Designing a nanobody against a DUF2141 domain-containing protein

The target, from Sphingomonadales, possibly one domain of the full protein: MKRIARNHISLGMNISSSRASLASLAVVIASLGNPAVAEVVGADAAACSDPSAAAVRVHITGFKTGDGSVRVQAYGSNPADFLATGKWVRRVEVQLQGRRSLDVCLRLPHFGDYAVAVRHDANANRKSDWNDGGGFSRNPRLSLFHLKPAYADVAVTVSRDTPAIPIVMNYRQGFSIAPMRDAARR

The starting nanobody: QVQLQESGGGLVQAGGSLRLSCAASGRTDEINVFGWFRQAPGTEREFVAAIEVSDGSTYYADSVKGRFTISIDKAKNTVYLQMNSLKPEDTAVYYCAARRMDHLLGAYVYWGQGTQVTVSS

Backbone model:
């Protein structure tokens, strides 16, 4: 029974002769509470576990720093409302607390089409857009002079079975706006 | 809150030069990047050049590198595009753009109305 590191599950490890037990390995991994995500945070966290709620989970990665706050906003199906002041249908704000990724749930008024926007406000004392970040559902390309993607390029249809929406954060790098993958070597 | 006025367009023979100007007015102390774009009939607007206001660093599209120079006179709030060795392919309406510093990717971008440049063979 000792095919895996003592406090793990299982892997499989052992090849082949190793049969086997990969199915049981999968079960062991689930039993060990393989975390679905470290934690879904924010005011709407419970809604993504509520089968009676319209909700969507947003999985945000690529934060340049773990400092500051994150604002996640959903906009409904009217393209004219997208990124318009006060026209979001749901907003959740959380502190990043050293995290470089984050899962947030958004409770929605109903299933349907939504655009999700994420803002990272890393600090107030830098007064520069070098440390502040942004991202959108469907991860469109951004540029310094085209900051609002078209609604059609970012809209996601949310249903009961919609998987978490992945969003990769973008930051200014010289004359481009892009993910910081190179900064961490990935 | 920011107004941009381009000038200096016109007709020029291939191999010639033109200098475009973009005068900015309004809340200009918050502009962090100026850019030039162009659009020929039947095409999408394309990037030409940009300048960072704070340190004067520049960036150019490959098609104009070595021929065009962007510069800024901060005292006049005016951005220039010196266009040398002009080709018929440079024929377009040229637009000035200004990015006003705001937080995050929600910064405002302002556009001028454009100035026509025509390069004849």
């Amino acid at each position: 029974m000792k095919r895996i590191a003592r406090n793990h599950i299982s892997l499989g490890m052992n090849i082949s002769s190793s049969r086997a037990s990969l199915a049981s390995l999968a079960v062991v991994i689930a039993s060990l509470g393989n975390p679905a995500v470290a934690e879904v945070v924010g005011a709407d966290a419970a809604a993504c576990s509520d089968p009676s709620a319209a909700a969507v989970r947003v999985h945000i990665t690529g934060f340049k720093t773990g400092d500051g706050s994150v604002r996640v906003q959903a906009y409904g199906s009217n393209p004219a409302d997208f990124l318009a002041t006060g026209k979001w249908v749901r907003r959740v704000e959380v502190q990043l607390q050293g995290r470089r990724s984050l899962d947030v749930c958004l409770r929605l008024p109903h299933f349907g089409d939504y655009a999700v926007a994420v803002r990272h406000d890393a600090n107030a004392n830098r007064k520069s857009d070098w440390n502040d970040g942004g991202g959108f559902s469907r991860n469109p390309r951004l540029s310094l002079f085209h900051l609002k993607p078209a609604y059609a390029d970012v809209a996601v249809t949310v249903s009961r079975d919609t998987p978490a929406i992945p969003i990769v954060m973008n930051y200014r790098q010289g004359f481009s706006i892009a993910p910081m993958r190179d900064a961490a070597r990935r | 809150q920011v107004q941009l006025q381009e000038s200096g367009g016109g007709l020029v023979q291939a191999g010639g030069s033109l200098r475009l100007s973009c005068a900015a007015s309004g809340r200009t102390d918050e502009i962090n990047v100026f850019g030039w774009f162009r659009q020929a009939p039947g095409t999408e607007r394309e990037f030409v050049a940009a300048i960072e206001v704070s340190d004067g660093s520049t960036y150019y599209a490959d098609s104009v590198k070595g021929r065009f120079t962007i510069s800024i006179d901060k005292a006049k709030n005016t951005v220039y595009l010196q266009m040398n060795s002009l080709k018929p392919e440079d024929t377009a309406v040229y637009y000035c753009a200004a990015r006003r510093m705001d937080h995050l990717l929600g910064a405002y971008v302002y556009w001028g109305q454009g100035t026509q440049v025509t390069v004849s063979s």

The target site combines strand residues, including Arg119, Gly133 to Phe136, Arg172 and Ile177, with loop residues such as Trp130, Leu144, Phe145, Leu147 and Phe175. Numbering runs sequentially along each chain, without an antibody scheme. All structures and binding effects here are inferred by computation, not observed. Every replacement is in the nanobody, and each variant is made from and compared with the baseline, the best design so far.

1. What does Asp102Arg do? Computed binding stays about the same. Neither side chain at this CDR3 position keeps steady contact with the target, which may be why reversing the charge matters little. The starting design remains the baseline.

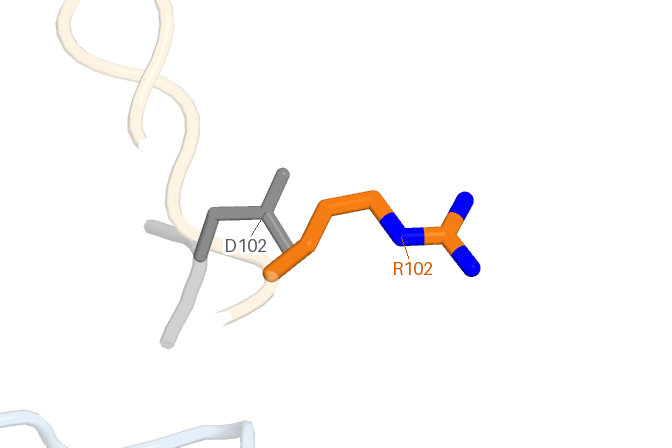
Asp102Arg has no target residue near enough to draw; close-ups show old side chains in gray, new ones in orange and target residues in blue. These views use one predicted model apiece and draw its polar contacts as dashes; the text follows the consensus of the predictions, so the two can differ.

2. How does Glu52Phe + Met101Val + Leu104Phe fare? It is a far poorer predicted binder and is dropped. In the baseline, CDR2's Glu52 forms a salt bridge with target Arg172, while CDR3's Met101 meets target Ser128 and Leu104 meets target Arg119 and Gly133. The variant cannot be placed reliably, so contacts cannot identify the cause.

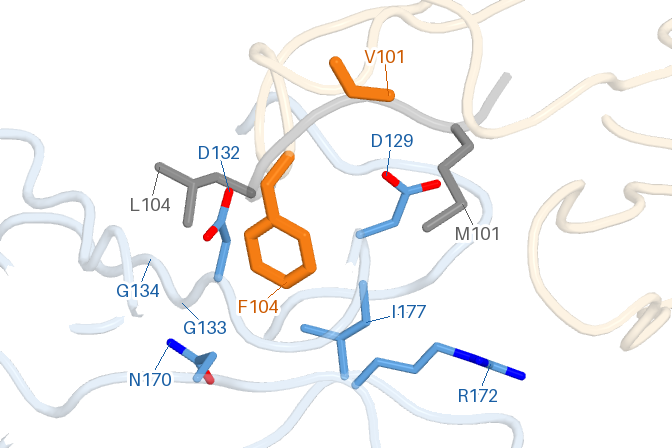
Leu104Phe and Met101Val, with target Asp129, Asp132, Gly133, Gly134 and Arg172.

3. What comes of Val33Ala + Phe34Tyr + Tyr59Arg? Computed binding goes down sharply, and the baseline stands. CDR1's Val33 lay against target Phe145 and Phe175, Phe34 grazed Phe145, and CDR2's Tyr59 rested on Phe175. Less nonpolar cover for those rings could be costly, but no dependable binding arrangement emerges to confirm it.

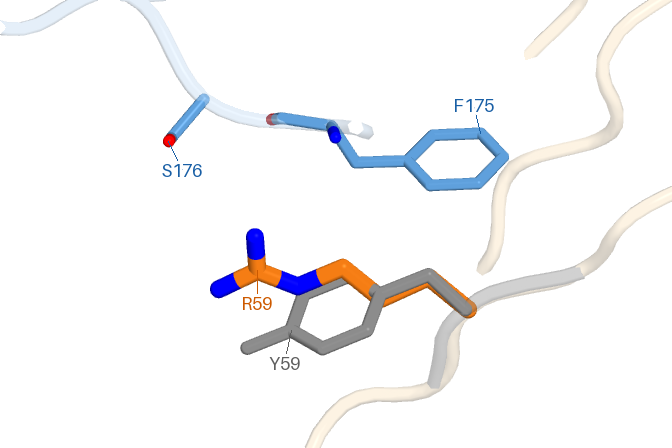
Tyr59Arg, laid onto the baseline's pose, with target Phe175 and Ser176.

4. What about Asp102Arg + Leu104Phe + Ala107Ser? This variant is predicted to bind more tightly and becomes the baseline. Phe104 lies across target Asp132, Gly133, Gly134, Leu142, Leu147, Asn170 and Ile177, and makes a backbone hydrogen bond to Asp132. Glycines leave room for a flat ring to approach a strand. With Arg102 making no steady contact and position 107 still only brushing target Leu147, Phe104 is the likeliest contributor, though it is not tested alone.

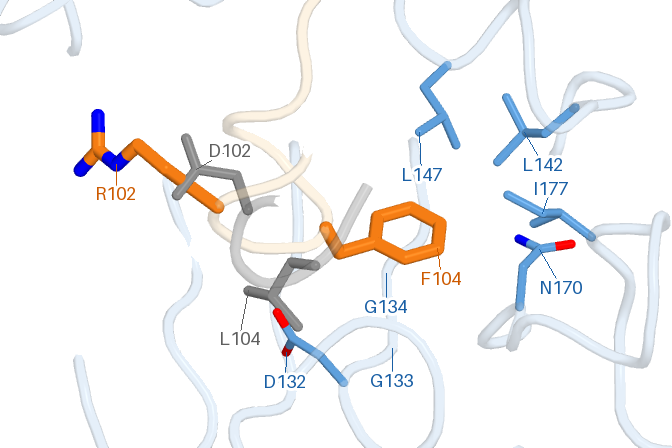
Leu104Phe and Asp102Arg, with target Asp132, Gly133, Gly134, Leu142, Leu147 and Ile177.

5. Where does Ser57Ile + Phe104Val + Val109Asp lead? To much weaker predicted binding, so it is discarded. CDR2's Ser57 only skimmed target Phe175, but the other replacements remove the broad ring at 104 and put a charge where CDR3's Val109 met target Phe145. Either could hurt; the variant's placement is too uncertain to say.

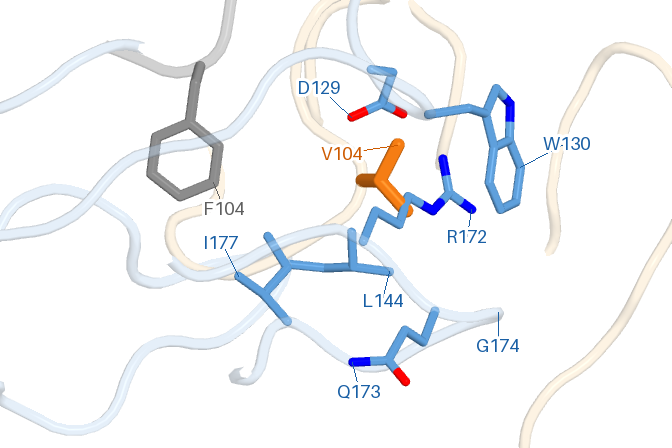
Phe104Val, laid onto the baseline's pose, with target Trp130, Leu144, Arg172 and Ile177.

6. How does Asn32Lys + Thr58Arg + Phe104Ile compare? It is a much poorer predicted binder and is not kept. Of the ring's target partners, Ile104 retains only Gly133, Gly134 and Ile177, suggesting that a branched side chain covers this patch poorly. CDR1 also loses Asn32's hydrogen bond to target Asp129, while position 58 stays at the fringe of target Phe175.

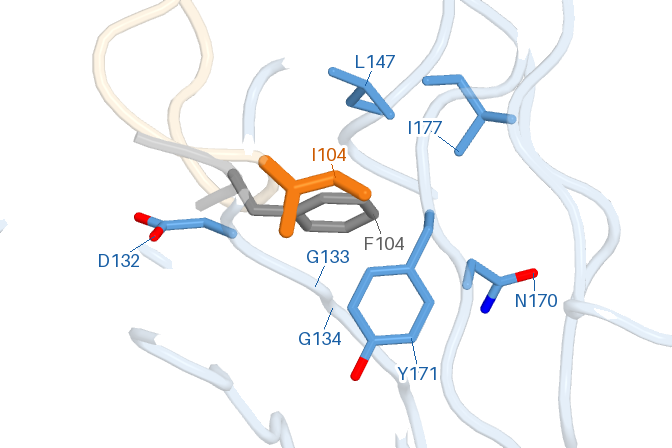
Phe104Ile, with target Gly133, Gly134, Leu147 and Ile177.

7. What does Glu52Phe do alone? Computed binding goes up, making this the baseline. Position 52 gives up its salt bridge to target Arg172 and its contact with Phe175, and instead presses against target Leu144 and Arg172. Nanobody Phe47 now reaches target Phe175, and Leu105 reaches target Val118. Nonpolar contact appears to be worth more here than the charge pair. Glu52Phe and Leu104Phe both appeared in variant 2, so that result did not rule them out.

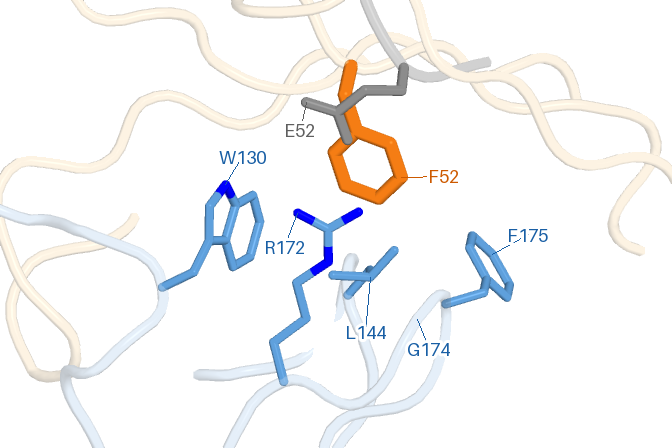
Glu52Phe, with target Trp130, Leu144, Arg172 and Phe175.

8. What follows from Met101Val + His103Asn + Gly106Asp? Computed binding is essentially unchanged, and the baseline stays. Among these CDR3 positions, 101 remains marginal beside target Leu147, Asn103 meets target Arg119 as histidine did, and 106 has no lasting partner. These similar contacts fit the similar outcome.

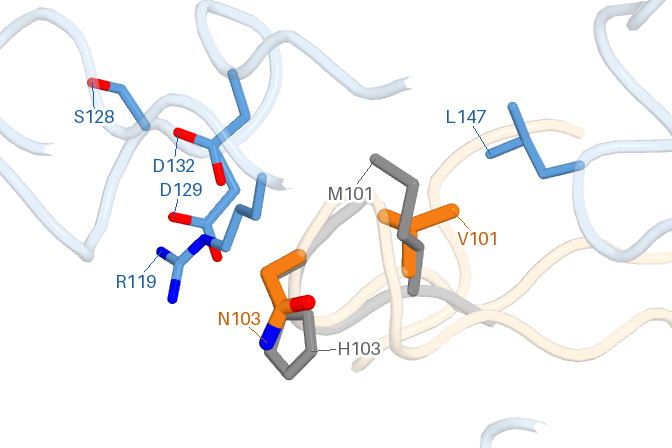
His103Asn and Met101Val, with target Arg119, Ser128 and Leu147.

9. How does Arg99Leu + Arg100Val + Tyr108Lys perform? It is a better predicted binder, and all three replacements carry forward. In CDR3, Leu99 keeps arginine's contacts with target Leu144 and Phe145, but loses Leu147 and the hydrogen bond to Leu144's backbone. Nanobody Val33 and Met101 gain contact with target Trp130. Removing a charge from this greasy patch plausibly helps, although positions 100 and 108, with no steady contact before or after, could act indirectly.

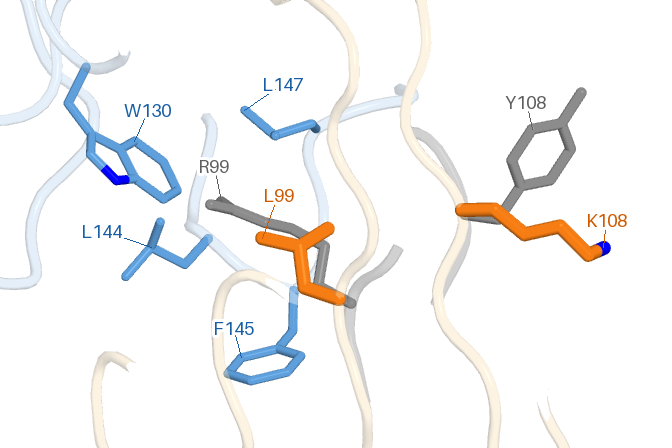
Arg99Leu and Tyr108Lys, with target Trp130, Leu144, Phe145 and Leu147.

10. What is the effect of Leu99Gln + Phe104Leu + Leu105Phe? Computed binding goes down steeply, and the variant is dropped. Gln99 hydrogen-bonds to the backbone of target Phe145 but leaves Leu144. Leu104 holds only target Gly133, Gly134 and Leu147. Phe105 keeps leucine's target partners, Leu83, Ala117, Val118, Arg119 and Phe136, and adds Gly134. The losses at 99 and 104 seem the likelier causes.

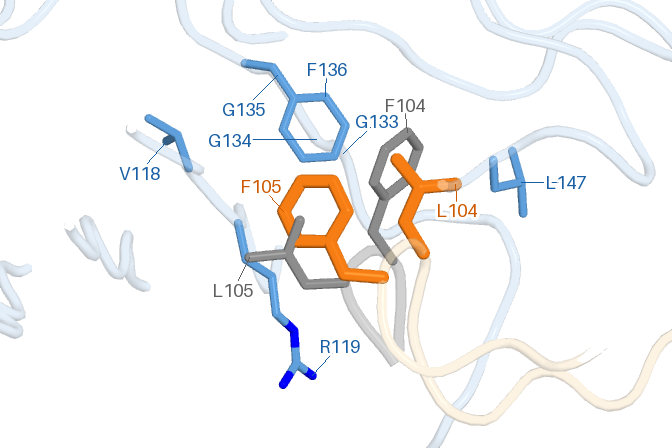
Phe104Leu and Leu105Phe, with target Val118, Arg119, Gly133, Gly134, Phe136 and Leu147.

11. What happens with Gly35Arg? The variant is predicted to bind far more weakly and is set aside. CDR1's Gly35 scarcely met target Phe145. Arginine does reach it, but nanobody Val33 and Ala97 lose that ring, and Leu99 loses target Leu144. A new salt bridge from nanobody Asp55 to target Arg172 does not compensate. Glycine probably leaves space that Phe145 needs.

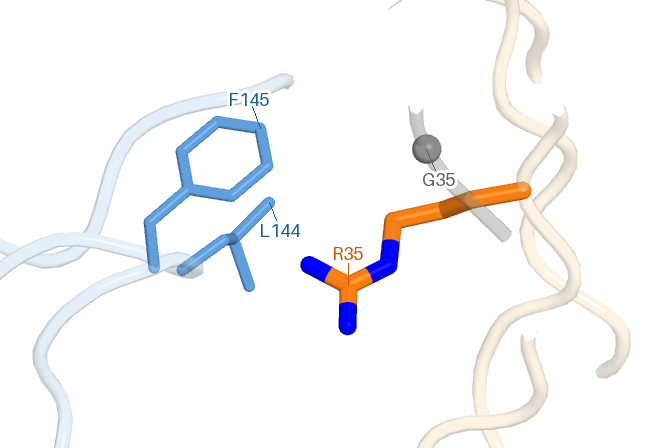
Gly35Arg, with target Leu144 and Phe145.

12. What does Phe34Trp + Phe104Pro + Ser107Asp bring? A far poorer predicted binder, which is not kept. Pro104 touches only target Asp132 and Gly133, and proline also constrains the loop's backbone. Position 34 still grazes target Phe145, and 107 still meets target Leu147, now with a charge. Although His103 gains a hydrogen bond to target Arg119, losing the ring at 104 again looks costly.

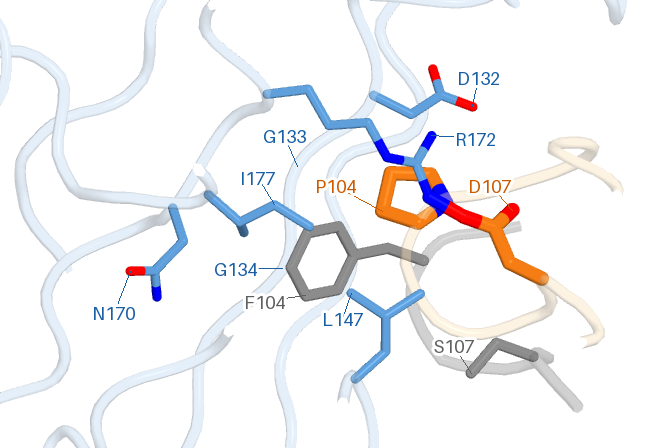
Phe104Pro and Ser107Asp, with target Asp132, Gly133, Leu147 and Ile177.

13. How does Val33Ala + Phe52Leu + Met101Val turn out? Computed binding goes up, and the variant becomes the baseline. Ala33 leaves target Trp130 and only brushes Phe145. Position 52 trades target Trp130, Leu144 and Arg172 for Phe175, while 101 keeps Trp130 but loses Leu147. Nanobody Ser57 gains target Phe175, and Leu99 gains target Trp130. Smaller side chains may let their neighbors settle closer, but the contacts single out no one replacement.

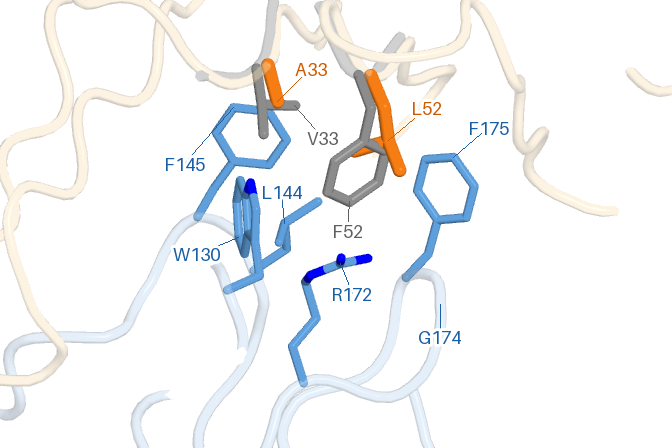
Phe52Leu and Val33Ala, with target Trp130, Leu144, Phe145, Arg172 and Phe175.

14. What results from Asn32Arg + Ala33Ile + Ala98Leu? It is predicted to bind more weakly, so the baseline holds. Arg32 loses asparagine's contact with target Trp130, and CDR3 position 98 stays barely within reach of target Phe145. Ile33 gains target Leu144 and Phe145, but Leu52 and Ser57 leave target Phe175, and Leu99 leaves Trp130. The added bulk may disturb the neighboring fit.

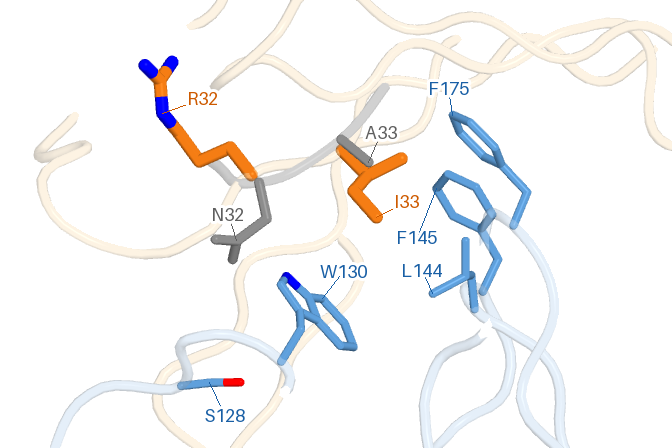
Ala33Ile and Asn32Arg, with target Trp130, Leu144, Phe145 and Phe175.

15. What does Tyr59Gln + Arg102Tyr + Leu105Tyr change? Computed binding goes down, and none is kept. Gln59 still meets target Phe175, though without an aromatic ring, and position 102 remains peripheral near target Ser128. Tyr105 loses target Val118, while Ser57 loses target Phe175 and Phe104 loses target Asp132. Several small losses may add up.

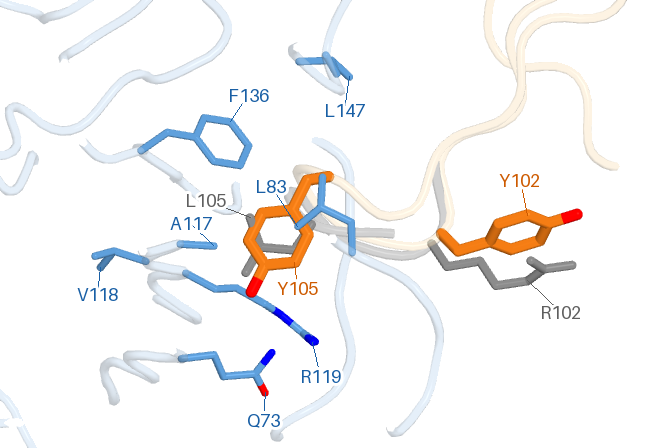
Leu105Tyr and Arg102Tyr, with target Leu83, Ala117, Val118, Arg119 and Phe136.

16. How does Ala33Tyr + Ser57Phe + Leu105Tyr do? It is a much poorer predicted binder and is discarded. Tyr33 reaches target Leu144, Arg172 and Phe175, with hydrogen bonds to Arg172 and the backbone of Gly174. Positions 57 and 105 keep their partners, while Leu99 loses target Trp130 and Ser107 loses target Leu147. The contacts do not readily explain so large a fall; crowding is one possibility.

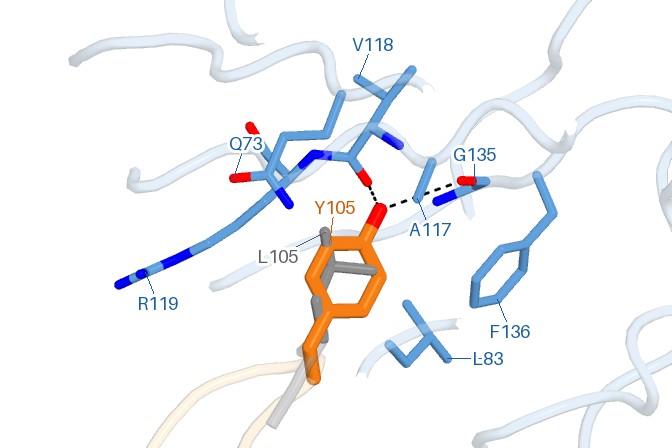
Leu105Tyr, with target Leu83, Ala117, Val118, Arg119 and Phe136.

Variant 13 is the best overall, a far better predicted binder than the start, with a confidently modelled interface. It carries Val33Ala + Glu52Leu + Arg99Leu + Arg100Val + Met101Val + Asp102Arg + Leu104Phe + Ala107Ser + Tyr108Lys.

Its sequence: QVQLQESGGGLVQAGGSLRLSCAASGRTDEINAFGWFRQAPGTEREFVAAILVSDGSTYYADSVKGRFTISIDKAKNTVYLQMNSLKPEDTAVYYCAALVVRHFLGSKVYWGQGTQVTVSS

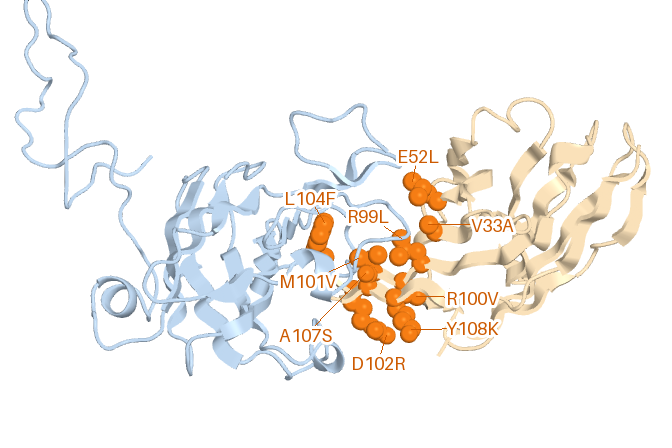
The final complex, with the target pale blue, the nanobody pale orange and side chains that differ from the start as orange spheres.

The predictions favor a largely nonpolar interface led by CDR3. Phenylalanine at 104 covers target Gly133, Gly134 and the surrounding Leu142, Leu147 and Ile177, and leucine at 105 meets target Leu83, Ala117 to Arg119 and Phe136. Around target Trp130, Leu144 and Phe145, they favor leucine at 99, supported by Phe37, Ala97, Val101 and Val109, with alanine at 33 and glycine at 35 leaving room. At target Phe175, they favor a nonpolar residue at 52, alongside Ala50, Ser57 and Tyr59; the salt bridge to target Arg172 is dispensable.

They disfavor arginine at 35 and, less certainly because other replacements came along, a nonaromatic residue at 104, tyrosine at 105 and large side chains at 33. Extra hydrogen bonds or salt bridges do not rescue predicted binding when the surrounding nonpolar fit is lost.